# Fitting a minibinder to the strands and loops of a WYL domain protein

The surface this binder covers is a stretch of strand flanked by loops, on a WYL domain-containing protein from Streptosporangiaceae. It offers leucine, proline and phenylalanine side chains, backbone made accessible by glycines, and a scattering of serines and charged residues.

Target sequence: MPIRTAIAERHRLEFSYKGLPRTVTPWALGITKDGVWRVRAAQVGGFSSSGRAGDDLPKLFDVAGMSGLVLLPEHFEVPLQYRQDDSAFVRLDIQL

Starting binder, a helical design of 86 residues: SIPALIEEIQAIVRGLVWILEKSGVVSPEELAKIKKKIKETKDAKALEKIFDEIAKKLPKTPEHKESEKNLRKFLEKELKKVKAAQ

Predicted structure:
């Protein structure tokens, strides 16, 4: 699974989401309270609804809404502000 | 500055190339030519024409129409900035 690998090995992910290309640094994968698989990730490239993305605050992405998912060769560093055990998840699969 | 605006427009056009690439409807050789053309093009109107050419190649699905629509909104915004700066 590319998402698990990207978190485990700190790779960037690339995908289309809500009709826009995204490049993210994934932080955690799990199930949120509503029973949906989600990824907490900071968008570092591509586009969000407000324009071209930079180092945005991390967002929850619905895994089912990702298309064209690609694991990129680029690595990222664990962010200084990162905290484990993101409370949005009722079941964590993997995290940084 | 006009060069910074052109770079932004190039990024938008590359976004649509990425959508085209994932659609699988064009060969890697054709994609490479399109990417080179974008890199070499420093004119805003020429870049808009390239965007339109790419858009014509996309499958006519709701998803691809949404992608084109969203990226075109960004393109039109940057084109207005170029016009205002001239």
């Amino acid at each position: 699974m590319p998402i698990r690998t990207a978190i485990a090995e700190r790779h960037r992910l690339e995908f289309s989401y809500k009709g826009l290309p995204r490049t993210v640094t994934p932080w955690a994968l799990g199930i949120t309270k509503d029973g949906v698989w989600r990824v907490r990730a900071a968008q570092v490239g591509g586009f969000s609804s407000s324009g071209r993305a930079g180092d945005d605050l991390p967002k929850l992405f619905d895994v089912a809404g990702m298309s064209g998912l690609v694991l990129l060769p680029e690595h990222f560093e664990v962010p200084l502000q990162y905290r484990q055990d993101d409370s949005a998840f009722v079941r964590l699969d993997i995290q940084l | 500055s006009i060069p910074a605006l052109i770079e932004e427009i190039q990024a938008i056009v590359r976004g649509l190339v990425w959508i085209l690439e994932k659609s699988g409807v064009v060969s890697p050789e054709e994609l490479a030519k399109i990417k080179k053309k974008i890199k070499e093009t420093k004119d805003a109107k020429a870049l808009e024409k390239i965007f339109d050419e790419i858009a014509k190649k996309l499958p006519k699905t709701p998803e691809h129409k949404e992608s084109e629509k969203n990226l075109r909104k960004f393109l039109e915004k940057e084109l207005k900035k170029v016009k205002a700066a001239q």

Every structure and outcome here reflects how a prediction model sees the interface, and none comes from an experiment.

At the start, the binder's helix 1 runs from the target's R52 and F47 to its strand residues E14 to S16. Helix 4 follows the target's K18 to L20 and also reaches its F47. Each variant adds two mutations to the current lead, the best design so far, and is judged against it.

## Helix 4 and the strand surface beside it

The first variant combines E66→D and F74→Y, and computed binding goes down sharply. Both sites are on helix 4, where E66 rests against the target's G19 and F74 nestles among its L20, F47, S50 and G51. The variant has no reliable placement on the target. A tyrosine hydroxyl may be hard to accommodate there, or aspartate may fall short of the loop.

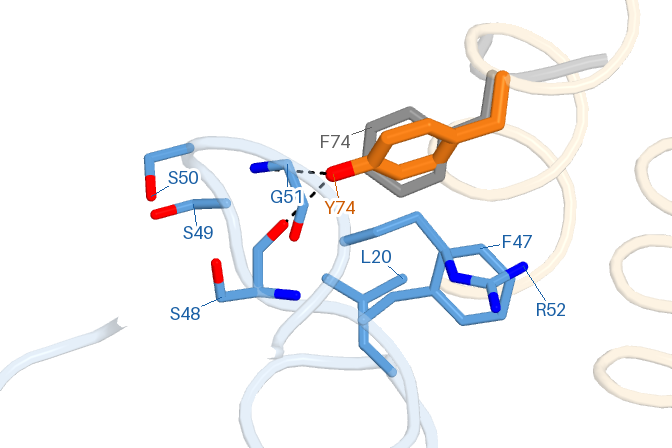
The binder's F74→Y, with the old side chain gray, the new one orange and target residues, including L20, F47 and G51, blue. Here and below, any dashes link polar atoms that lie close in one sampled model; the text counts only contacts that most of the models share.

E21→A with N70→A is predicted to improve binding. Binder position 21, on helix 1, has no consistent contact with the target in either form. On helix 4, N70 hydrogen-bonds to the backbone of the target's K18 and touches its L20, while alanine keeps only the L20 contact. That hydrogen bond is apparently dispensable, and a methyl group may suit the neighboring leucine better than an amide does. Both mutations pass into the current lead.

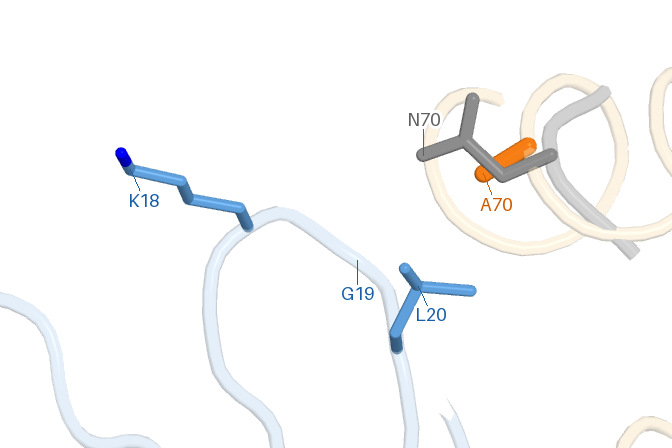
The binder's N70→A beside target residues K18, G19 and L20.

Pairing A11→M with W18→F on helix 1 gives a design that is inferior by the score. Methionine meets the target's R52, as alanine does. Phenylalanine still covers the target's strand surface but lacks the ring NH through which tryptophan hydrogen-bonds to its E14, which may explain some of the cost. Elsewhere, the binder's E8 settles against R52, its R14 moves away from that arginine, and its E66 leaves the target's G19.

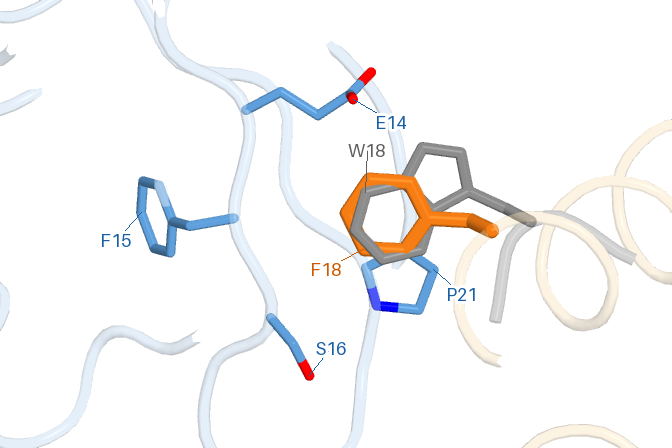
The binder's W18→F over target residues E14, F15, S16 and P21.

With S67→G and L71→T in the binder's helix 4, computed binding goes down a long way. The binder's S67 hydrogen-bonds to the backbone of the target's G19, and its L71 spans the target's L20 and F47. Glycine removes the hydroxyl and tends to loosen a helix, while threonine offers less nonpolar surface than leucine. Either could explain why no convincing complex emerges.

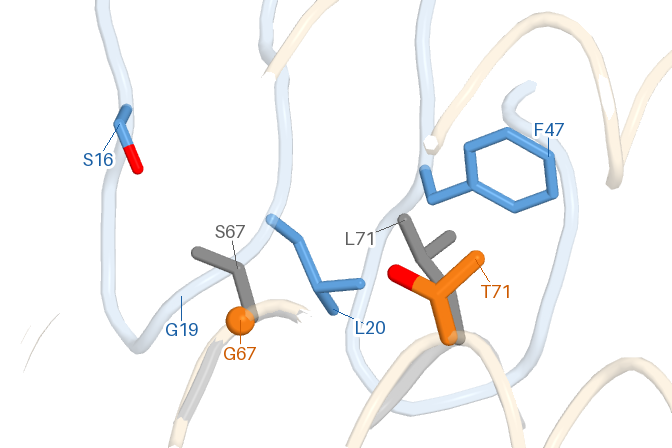
The binder's L71→T and S67→G, overlaid on the earlier design's pose, near target residues S16, G19, L20 and F47.

G15→R together with A70→D is predicted to be strongly deleterious. In the current lead, G15 on helix 1 just grazes the target's P21 and F47, and A70 leans on its L20. After the change, the binder's position is uncertain. Both mutations put charge beside nonpolar groups, and arginine may also need room that glycine does not.

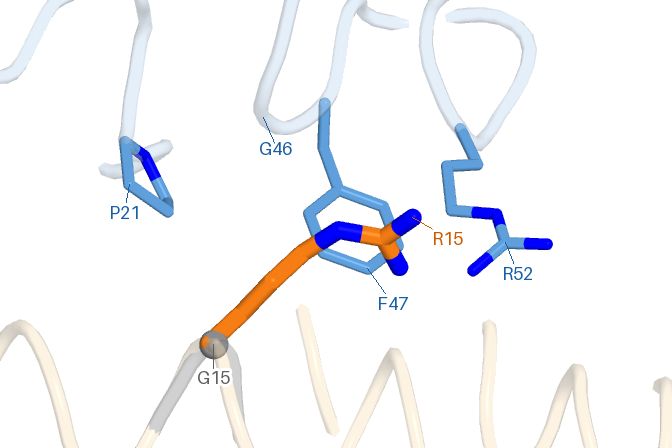
The binder's G15→R, overlaid on the earlier design's pose, with target residues P21, G46, F47 and R52.

A variant carrying E8→K and W18→F is predicted to impair binding severely. These helix 1 mutations remove the acid that forms a salt bridge with the target's R52 and the ring NH that bonds to its E14. No dependable arrangement is found. Lysine would be expected to repel R52, which could be why this pair fares worse than the earlier one containing W18→F.

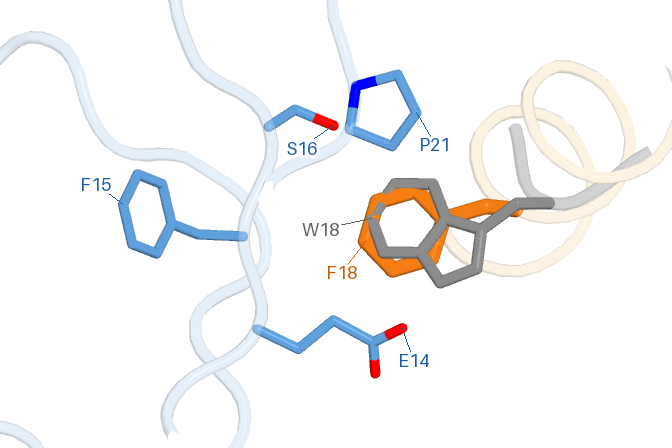
The binder's W18→F against the target's E14, F15, S16 and P21.

## Around the target's F47 and R52

When I54→V is combined with F74→L, computed binding goes up. Binder position 54, on helix 3, makes no lasting target contact before or after. On helix 4, F74 spreads across the target's L20, F47 and S49 to G51, whereas leucine touches only F47 and G51. The binder's L71 now also reaches the target's P21. The smaller side chain may let the helix seat better, although an indirect effect of valine is possible. The current lead takes on both mutations.

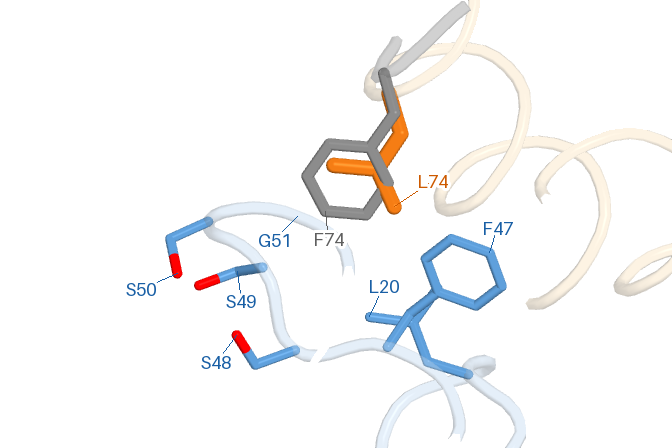
The binder's F74→L beside the target's L20 and its loop from F47 to G51.

The combination of A11→L and E66→D is far inferior by the score. Leucine keeps position 11 against the target's R52, while the binder's R14 is no longer near that arginine. The binder's E66 lies along the target's K18 and G19, but aspartate, one carbon shorter, holds neither. Lost reach on helix 4 and added bulk on helix 1 are both plausible causes.

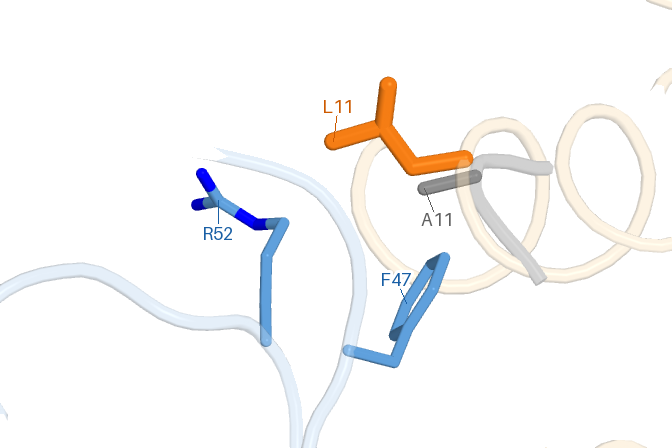
The binder's A11→L next to target residues F47 and R52.

I12→V plus E66→I is predicted to be harmful. On helix 1, valine preserves the contact with the target's F47 using a smaller nonpolar surface. On helix 4, isoleucine only brushes the target's K18 and G19, where glutamate lies snugly. A branched, uncharged side chain may be a poor substitute for a flexible acid beside a lysine.

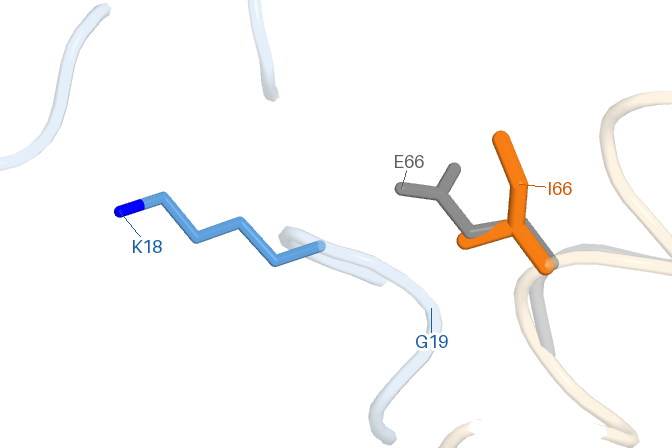
The binder's E66→I alongside the target's K18 and G19.

Computed binding goes down steeply with A11→I and L71→H. The binder's L71 touches the target's L20, P21 and F47, and histidine retains only L20, suggesting that a polar ring fits this greasy patch poorly. Isoleucine at 11 adds the target's F47 to its R52 contact, and the binder's L74 picks up L20, but these gains do not compensate. The binder's E66 also loses the target's G19, and its R14 draws away from R52.

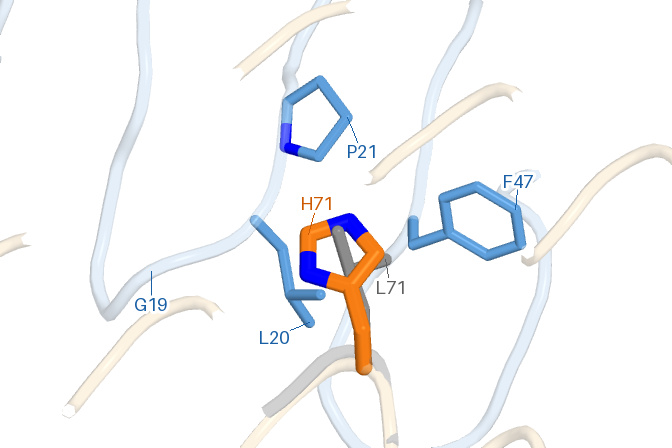
The binder's L71→H among target residues G19, L20, P21 and F47.

Introducing E8→N and E66→K is predicted to be very harmful. The binder's E8 pairs with the target's R52, and its E66 lies against the target's K18 and G19. The mutations neutralize one acid and reverse the charge of the other, and the binder can no longer be placed with confidence. A poorer match to the target's positive charges is a reasonable interpretation.

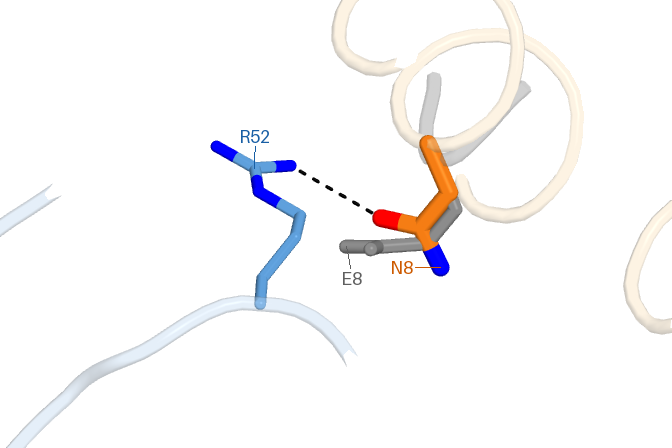
The binder's E8→N opposite the target's R52.

## The loops at the target's G68 and K18

K22→D with L74→I is predicted to impair binding greatly. In the current lead, K22 on helix 1 rests on the target's G68 and hydrogen-bonds to its backbone, while aspartate hardly reaches it. Isoleucine at 74 keeps leucine's target partners, F47 and G51, although the binder's E66 slips off the target's K18. The lost hydrogen bond may matter, as may isoleucine's different branching.

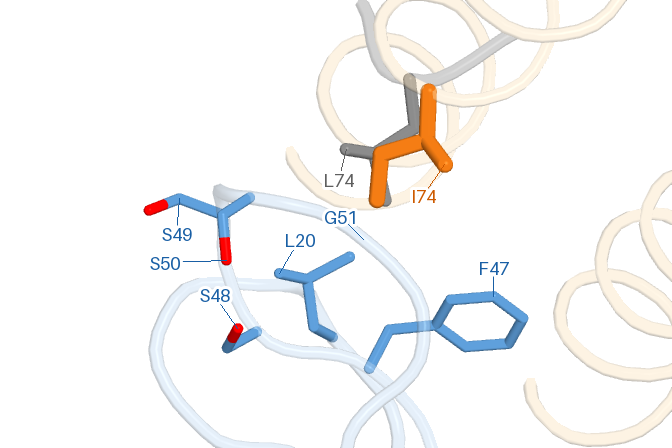
The binder's L74→I near the target's L20 and its loop from F47 to G51.

For I19→N and A70→I, the predicted effect is highly deleterious. The binder's I19, on helix 1, sits against the target's P21, and its A70 meets the target's L20. The variant yields no trustworthy pose. Asparagine would take a nonpolar partner away from the proline, and isoleucine, though hydrophobic, may be too bulky for the space alanine occupies.

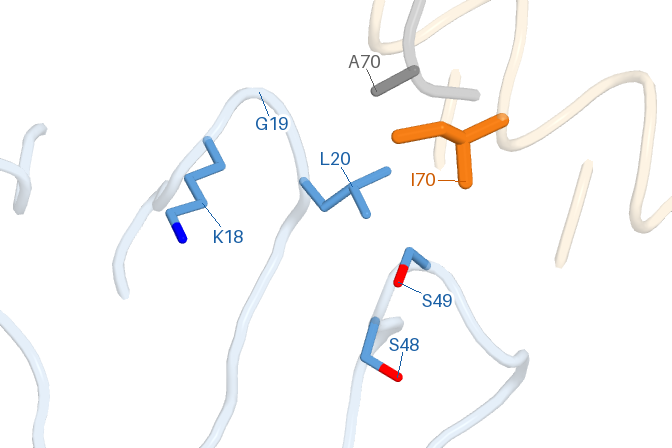
The binder's A70→I with target residues K18, G19, L20, S48 and S49.

The variant with I12→D and E66→Q is markedly inferior by the score. Glutamine at 66 maintains the contacts with the target's K18 and G19 but gives up the negative charge. Aspartate at 12 scarcely meets the target's F47, against which isoleucine fits closely. A short acid is an unlikely partner for that aromatic ring, though its cost cannot be separated from the lost charge at 66.

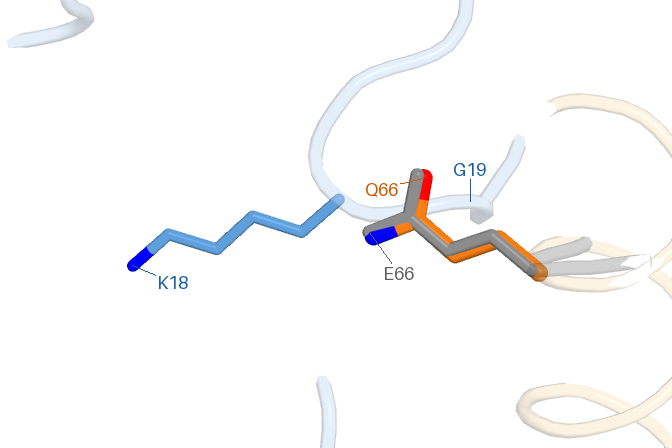
The binder's E66→Q beside target residues K18 and G19.

W18→Y and E63→Y together send computed binding far down. Tyrosine at 18 keeps the hydrogen bond to the target's E14 and the contact with its P21, but no longer covers its F15 and S16. On helix 4, position 63 trades a hydrogen bond with the target's S67 for one with its S16. The binder's K22 also loses its close fit against the target's G68, as does L71 against the target's P21. Keeping hydrogen bonds seems insufficient when the surrounding fit loosens.

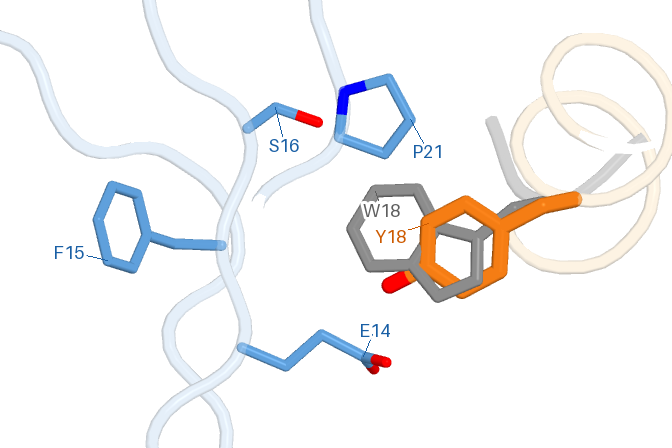
The binder's W18→Y over the target's E14, F15, S16 and P21.

D52→N paired with A70→N is predicted to be strongly deleterious. Binder position 52, on helix 3, has no regular target partner either way. Restoring asparagine at 70 brings back the hydrogen bond to the backbone of the target's K18 and keeps the contact with its L20, so the contacts do not explain the drop. The result agrees with the earlier gain involving N70→A, although each comparison includes a second mutation.

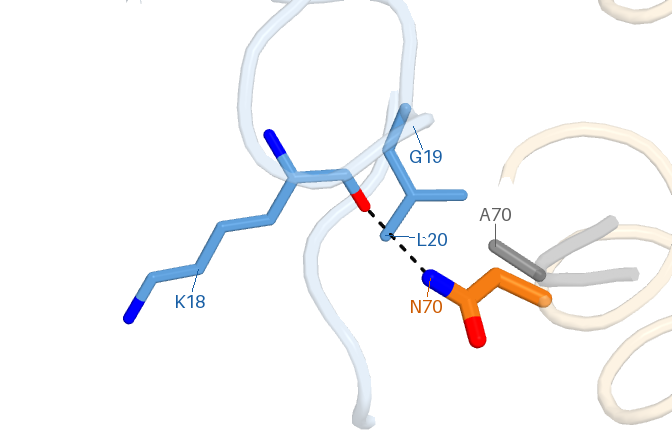
The binder's A70→N next to target residues K18, G19 and L20.

## Helix 1 opposite the target's R52

Computed binding goes down with A11→F and K22→T. Phenylalanine extends position 11 from the target's R52 onto its G46 and F47, and the binder's R14 again moves away from R52. Threonine at 22 loses lysine's hold on the target's G68, hydrogen bond included. The new aromatic contacts may fail to offset that loss, or the ring may itself disturb how the helix sits.

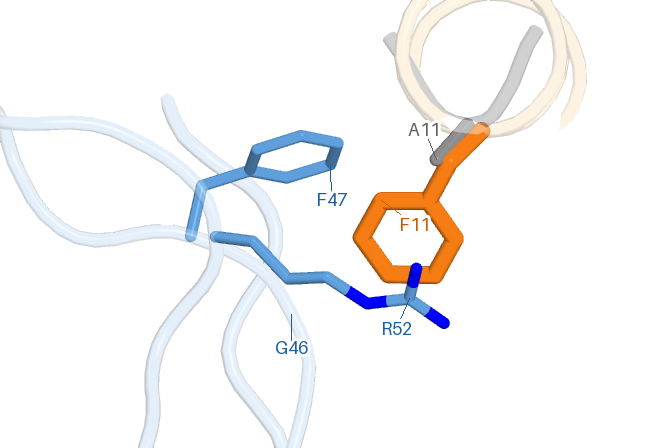
The binder's A11→F by target residues G46, F47 and R52.

Replacing two acids through E8→L and E63→L is predicted to impair binding. Leucine at 8 lies against the target's R52 but cannot form the salt bridge. Leucine at 63 only skims the target's S67, to which glutamate hydrogen-bonds. The binder's A70 gains a contact with the target's G19, but nonpolar contact appears not to make up for these polar interactions.

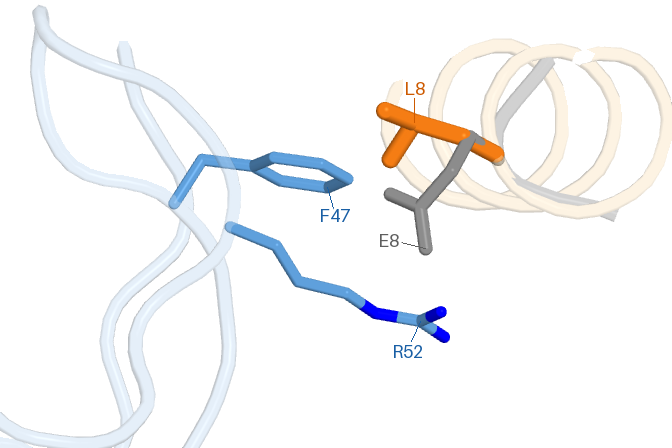
The binder's E8→L near the target's F47 and R52.

By the score, E8→D with A11→L is much inferior to the current lead. Aspartate still forms the salt bridge with the target's R52, and leucine still touches that arginine. The binder's R14 moves away from R52, which should if anything ease repulsion, so the contacts offer no clear explanation. The same shift accompanies every larger residue tried at 11, hinting that bulk there alters the local geometry.

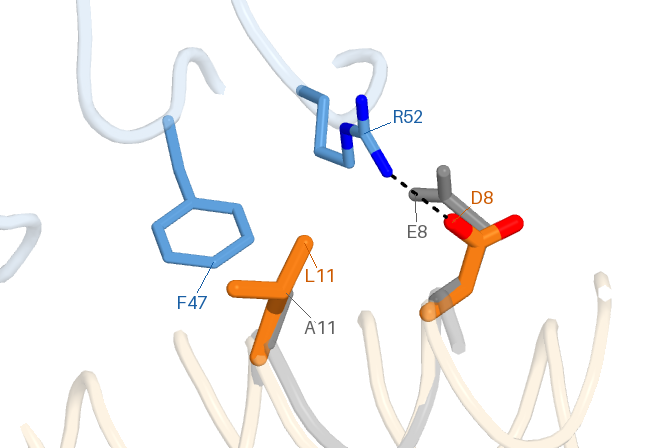
The binder's A11→L and E8→D with target residues F47 and R52.

## What this surface asks of a binder

The best design overall carries E21→A, I54→V, N70→A and F74→L. Its computed binding is far above that of the starting design, and its interface is predicted with confidence.

Final sequence: SIPALIEEIQAIVRGLVWILAKSGVVSPEELAKIKKKIKETKDAKALEKIFDEVAKKLPKTPEHKESEKALRKLLEKELKKVKAAQ

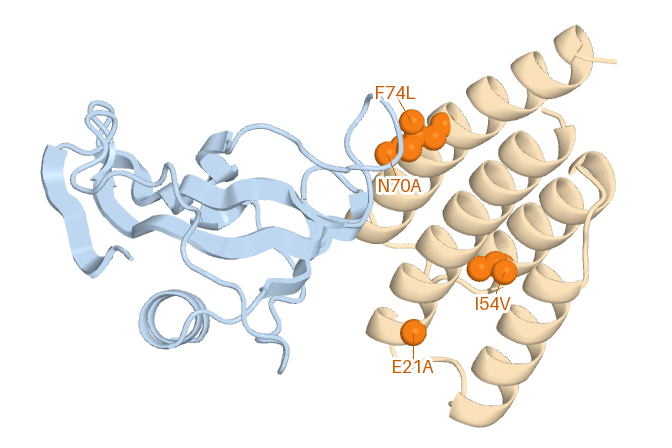
The whole final complex, with the target pale blue, the binder pale orange and the side chains that differ from the start as orange spheres.

The predictions favor a nonpolar center of modestly sized side chains over the target's L20, P21 and F47. The binder's L71 spans that patch, supported by I12 and L74 against F47, I19 against P21 and A70 against L20. Both improvements include a smaller side chain on helix 4, at 70 or 74. Because the mutations come in pairs, preferences at single positions remain inferences.

Around that center, the favored binder has glutamate at 8 for the target's R52, at 66 for its K18 and G19, and at 63 for its S67. Tryptophan at 18 both covers the target's strand and hydrogen-bonds to its E14. The binder's K22 and S67 bond to the target's backbone at G68 and G19, respectively.

The predictions argue against putting polar or charged residues in the nonpolar center, enlarging the binder's A11, G15 or A70, swapping its W18 for a smaller ring, and shortening or neutralizing its interface glutamates. They also give reason to distrust an added contact for its own sake, since the design with the best computed binding gives up a hydrogen bond at 70 and an aromatic ring at 74.